This site on a Bacillaceae acylphosphatase posed a mixed chemical problem. A helix displayed a greasy patch of phenylalanine and methionine, bordered by polar and charged side chains, several of them acidic. A binder had to cover the patch without stripping those neighbours of water and leaving them unpartnered.

The target: MKTLHIIVNGRVQEVGFRFHAQMMASANDLTGWVKNREDGSVEIMAQGENKQLEDFLKDLKKGNRYAKVDDMSVKGELHSETFSEFKIVH

The starting nanobody, numbered sequentially rather than by an antibody scheme: ELQLVESGGGLVQAGGSLTVSCAASGFTLSNYKMHWSRQAPGKERELVATIKPDGSTYYADTVKGRFTISRDNAKNTLYLQMNSLKPEDTAMYYCARLGKSGTSTFYWGQGTQVTVSG

Every structure and effect on binding here was computed, not measured.

Initially, binder W108 lay against target F19 and M23, while binder E44 paired with target R18. Each round added mutations to the best design so far, called the reference.

## Round 1: N31G and S101G

N31 in CDR1 had no stable contact, while S101 in CDR3 hydrogen-bonded to target N28 and D55. Together, the mutations left predicted affinity about the same, and the reference stood. Neither glycine engaged the target, suggesting that the serine's bonds were dispensable.

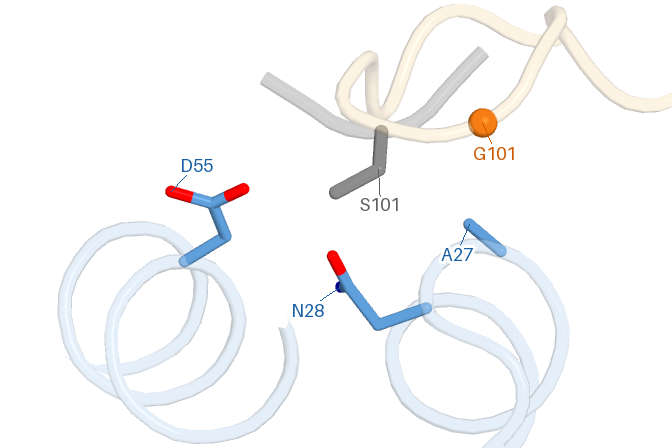
S101G near target A27, N28 and D55, with the old side chain gray, the new orange and target residues blue. In every panel, a dashed line is a polar contact in that particular model; the text follows the consensus of the predictions, so the two can differ.

## Round 2: G99Y and F106M

In CDR3, G99 grazed target A27, and F106 rested on target M23 and M24. The variant was predicted to enhance affinity and became the reference.

M106 kept both methionine contacts, while Y99 found no steady partner. Binder K100 gained a salt bridge to target D55 and binder L47 reached target M23, as binder Y58 and S101 lost their hydrogen bonds. Replacing a flexible glycine may have reshaped the loop.

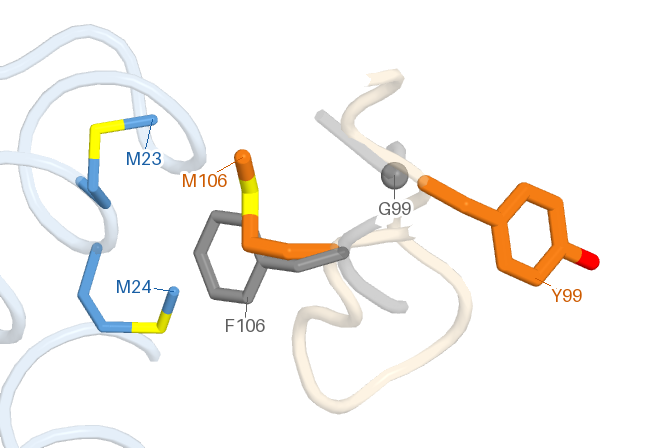
F106M and G99Y, with target M23 and M24.

## Round 3: K100Y and G102A

In CDR3, K100 bonded to target N28 and D55, and G102 brushed that aspartate. Computed affinity turned out lower, and the pair was dropped. No reliable binding mode emerged, though losing the lysine's polar contacts was a plausible cost.

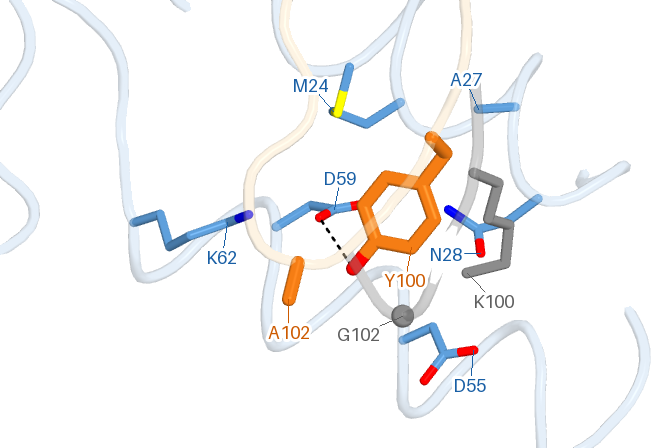
K100Y and G102A near target N28, D55 and D59.

## Round 4: T103Q and S104Y

Further along CDR3, T103 skimmed target D59 and K62. S104 touched target M24 and held target D59 through backbone and side-chain hydrogen bonds. This variant was predicted to bind far less tightly than the reference. Its placement was uncertain, but tyrosine may have been too large for the serine's niche.

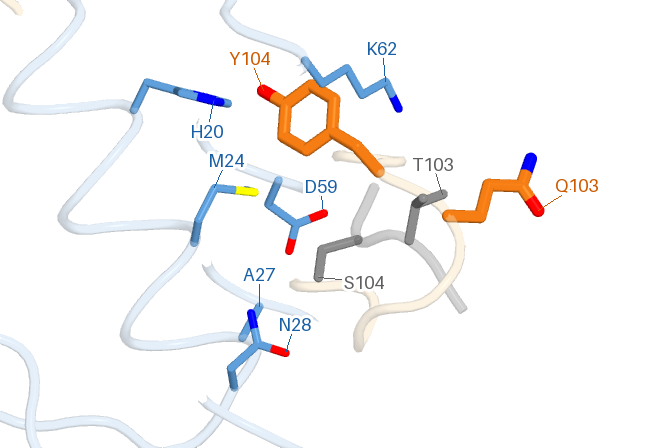
S104Y and T103Q laid onto the earlier design's pose, near target M24, D59 and K62.

## Round 5: Y58R and L98F

Y58 in CDR2 leaned on target E85, and L98 in CDR3 on target S26 and A27. Introducing both mutations compromised predicted affinity. Arginine might seem a natural partner for glutamate, but there was no trustworthy structure to show what had happened.

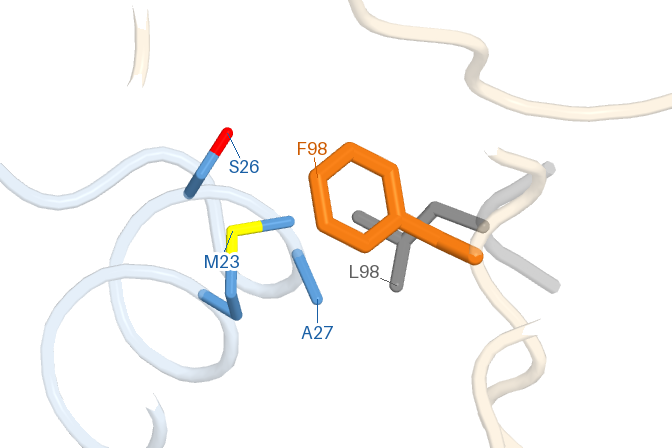
L98F beside target M23, S26 and A27.

## Round 6: Y58M and L98F

The same contacts were at stake, Y58 with target E85 and L98 with target S26 and A27. This pair was modelled as affinity-preserving but was not kept.

M58 only grazed target E85, F98 touched target A27, and binder K52 gained a salt bridge to target D29. Alongside F98, methionine evidently suited position 58 better than arginine.

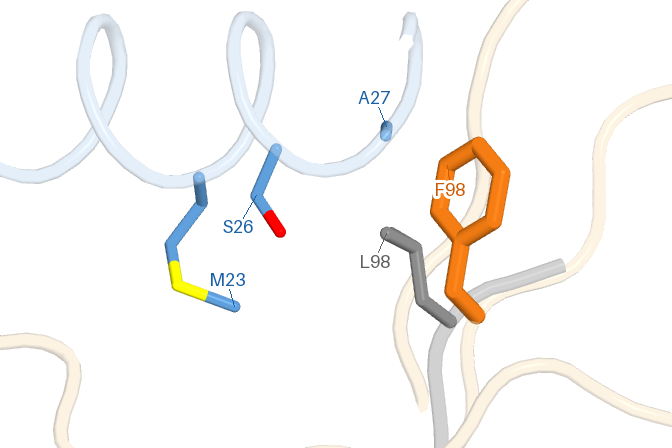
L98F with target M23, S26 and A27.

## Round 7: P53S and M106F

P53 in CDR2 had no lasting contact, while M106 covered target M23 and M24. Predicted affinity came out essentially unchanged, so the reference stayed. S53 found no partner, and the restored phenylalanine additionally reached target A27. Opposing effects could have cancelled.

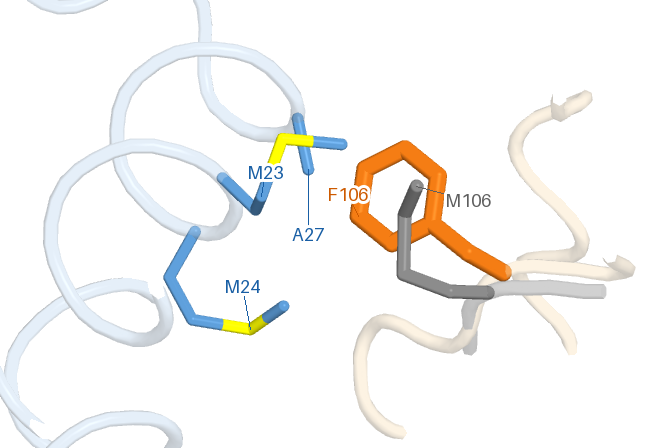
M106F beside target M23, M24 and A27.

## Round 8: K33N and T103H

K33 in CDR1 formed a salt bridge with target D29 and a hydrogen bond to the backbone of target S26. T103 lightly touched target D59 and K62. The variant was expected to bind much more weakly than the reference. Its geometry was unresolved, but a short, neutral asparagine probably could not do both of the lysine's jobs.

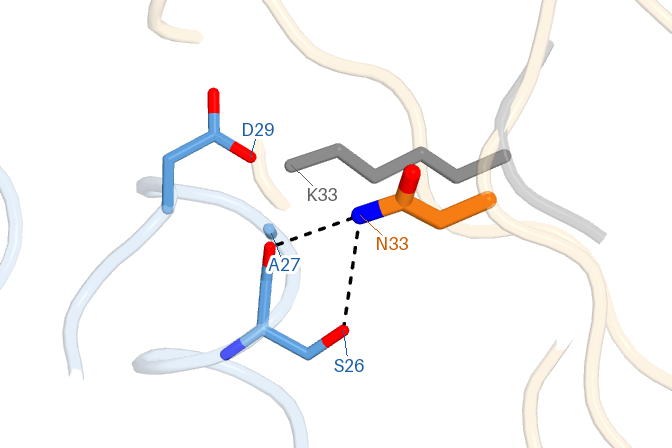
K33N near target S26, A27 and D29.

## Round 9: K33Y and K100L

Both lysines faced acidic spots, K33 bonding to target S26 and D29, and K100 to target N28 and D55. Replacing them severely compromised computed affinity. No convincing complex emerged, perhaps because neither replacement offered a positive charge.

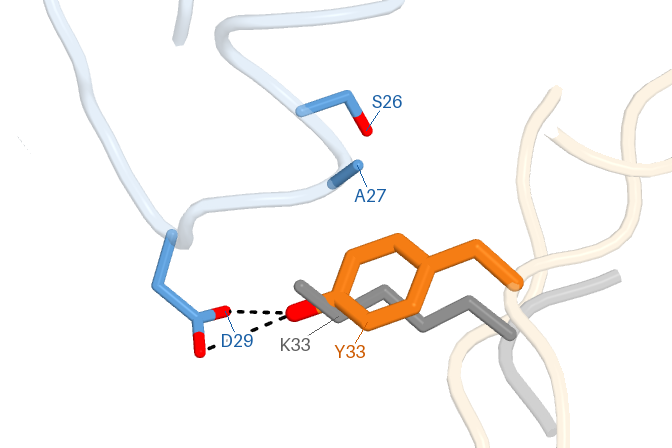
K33Y near target S26, A27 and D29.

## Round 10: L98Y and G102D

L98 sat against target S26 and A27, and G102 just reached target D55. The pair was predicted to lower affinity sharply. Although the variant could not be placed reliably, repulsion between the new aspartate and target D55 was one possible cause.

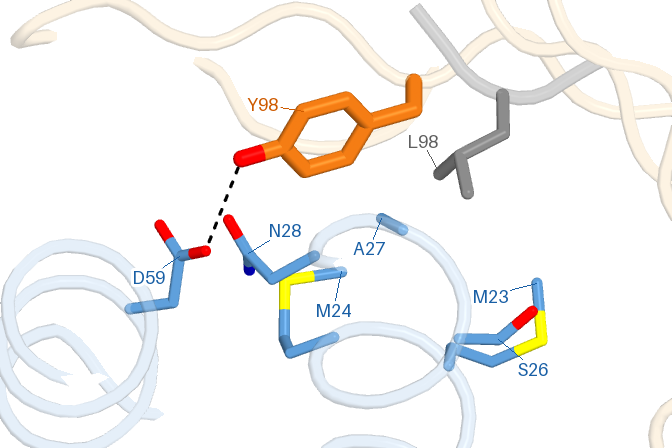
L98Y amid target M23, S26 and A27.

## Round 11: K52Q and Y58G

In CDR2, K52 made glancing contact with target D29, and Y58 rested on target E85. Modelled affinity turned out lower, with no dependable structure. Losing the charge, the aromatic surface or both might have been responsible.

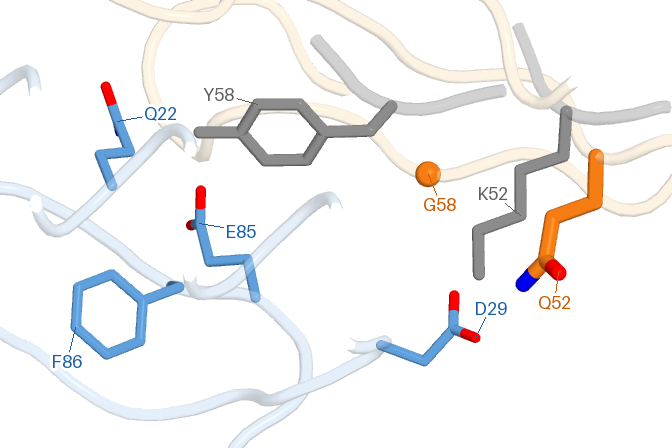
Y58G and K52Q, with target Q22, D29, E85 and F86.

## Round 12: Y58H and K100L

Y58 contacted target E85, while K100 linked target N28 and D55. The variant was predicted to bind far less tightly than the reference. Its contacts were uncertain, but another loss involving K100 suggested that the lysine mattered.

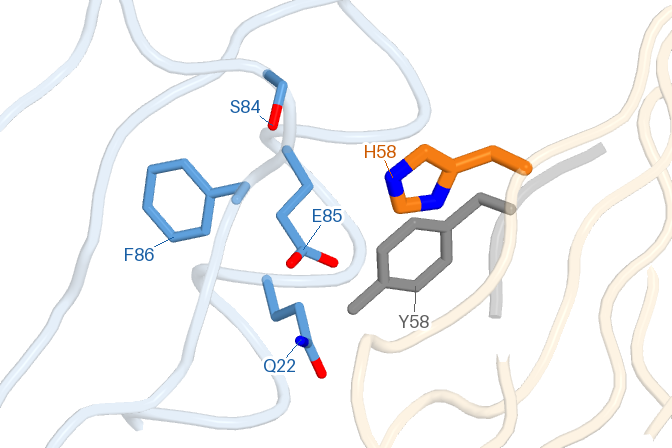
Y58H near target Q22, S84, E85 and F86.

## Round 13: K52N and K100V

These mutations removed the lysine grazing target D29 and the one bonded to target N28 and D55. They cut predicted affinity steeply, leaving no credible pose. Valine's side chain cannot hydrogen-bond, which may have contributed, as may the reduced positive charge.

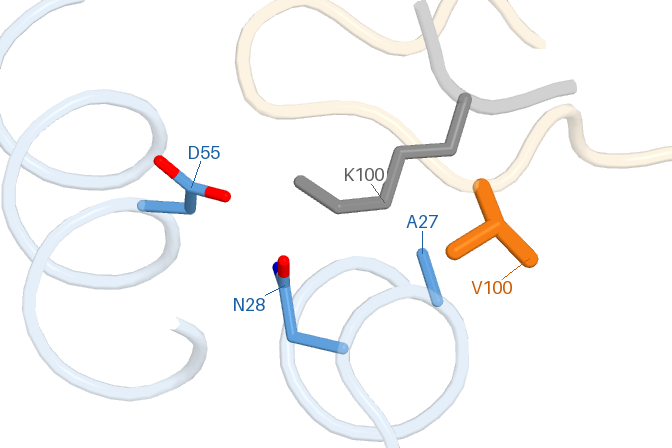
K100V beside target A27, N28 and D55.

## Round 14: S104T

S104 nestled against target M24 and hydrogen-bonded to target D59. The mutation was computed to preserve affinity and was not adopted. Threonine kept those contacts and added target A27, while binder K52 paired with target D29. A small side chain with a hydroxyl seemed to suffice.

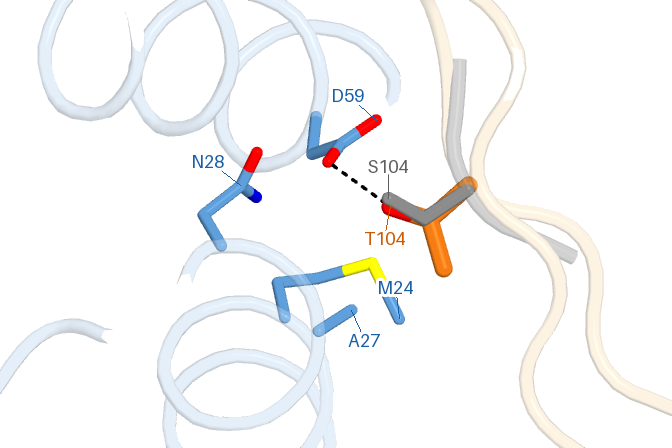
S104T among target M24, A27, N28 and D59.

## Round 15: M106F

In the reference, still the round 2 design, M106 lay on target M23 and M24. Predicted affinity after this reversion turned out higher, making it the new reference.

The ring also covered target A27, and binder W108 regained target M23, though binder L98 lost target S26. A broad, rigid side chain probably fitted the patch better. Only G99Y now differed from the start, so it earned the credit for round 2. The comparison also suggested that P53S had masked a gain in round 7.

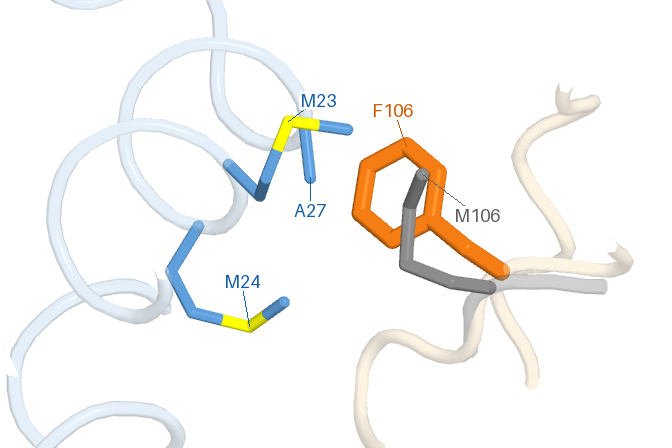
M106F against target M23, M24 and A27.

## Round 16: H35I and L98Y

H35 in CDR1 touched target M23 and hydrogen-bonded to target S26, while L98 contacted target A27. The variant was predicted to bind about as tightly as the reference and was set aside.

Both new residues kept the packing, but the bond to target S26 vanished, as did that between binder K100 and target N28. Tolerance of Y98 here shifted suspicion for round 10 toward G102D.

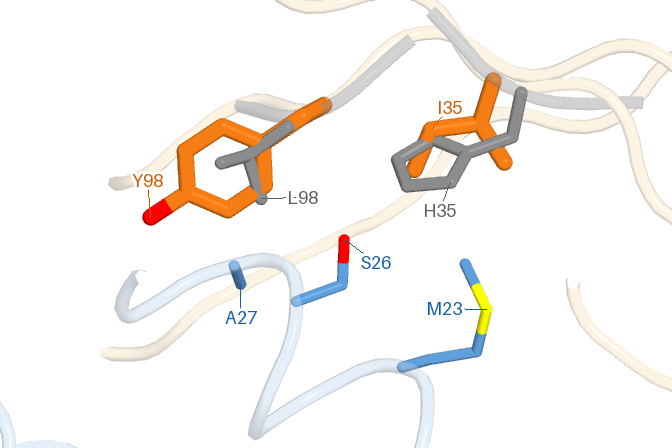
H35I and L98Y, with target M23, S26 and A27.

## Round 17: Y58K and S101G

Y58 lay against target E85, while S101 no longer had a steady partner. Together, the mutations greatly improved predicted affinity and were carried forward.

Binder K58 merely brushed target T31, G101 made no stable contact, and binder K100 lost its salt bridge to target D55. These contacts did not explain the gain. Extra positive charge near acidic residues or a freer CDR3 might have helped, but neither mutation was tested alone.

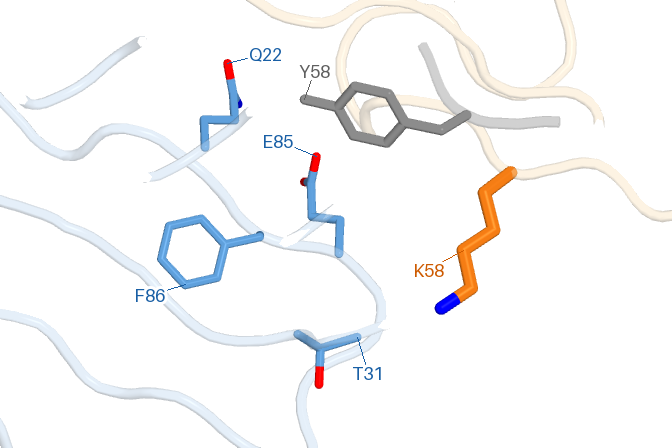
Y58K near target Q22, T31, E85 and F86.

## What this target wants

The best design carried Y58K, G99Y and S101G, and was predicted to bind far better than the start, with a confidently modelled interface.

Its sequence: ELQLVESGGGLVQAGGSLTVSCAASGFTLSNYKMHWSRQAPGKERELVATIKPDGSTKYADTVKGRFTISRDNAKNTLYLQMNSLKPEDTAMYYCARLYKGGTSTFYWGQGTQVTVSG

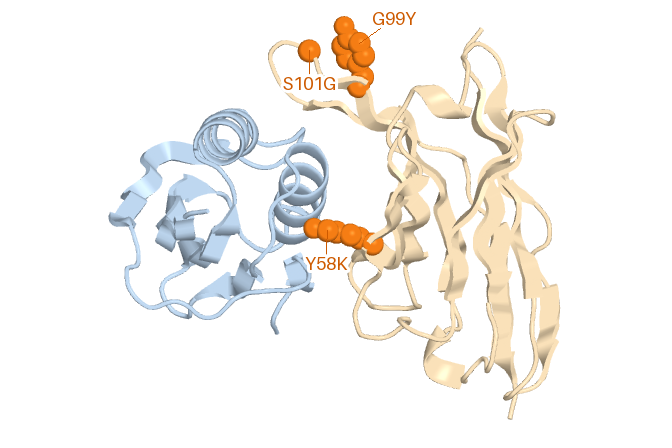
The final complex, with the target pale blue, the binder pale orange and side chains that differ from the start as orange spheres.

The predictions favoured aromatic cover for the greasy helix: binder F106, in preference to methionine, over target M23, M24 and A27, and the never-mutated W108 over target F19 and M23.

Around that patch they favoured lysines and hydrogen-bond donors. Binder K33 and K52 paired with target D29, binder K100 bonded to target N28, and serine or threonine at binder position 104 held target D59. Tyrosine at 99 helped without a steady contact, as did lysine at 58 combined with glycine at 101, although arginine at 58 had fared poorly in another pairing.

The predictions argued against replacing binder K33 or K100, adding bulk at 104, or placing an acid at 102 near target D55. Each of those warnings came from paired mutations, so the individual blame remained an inference.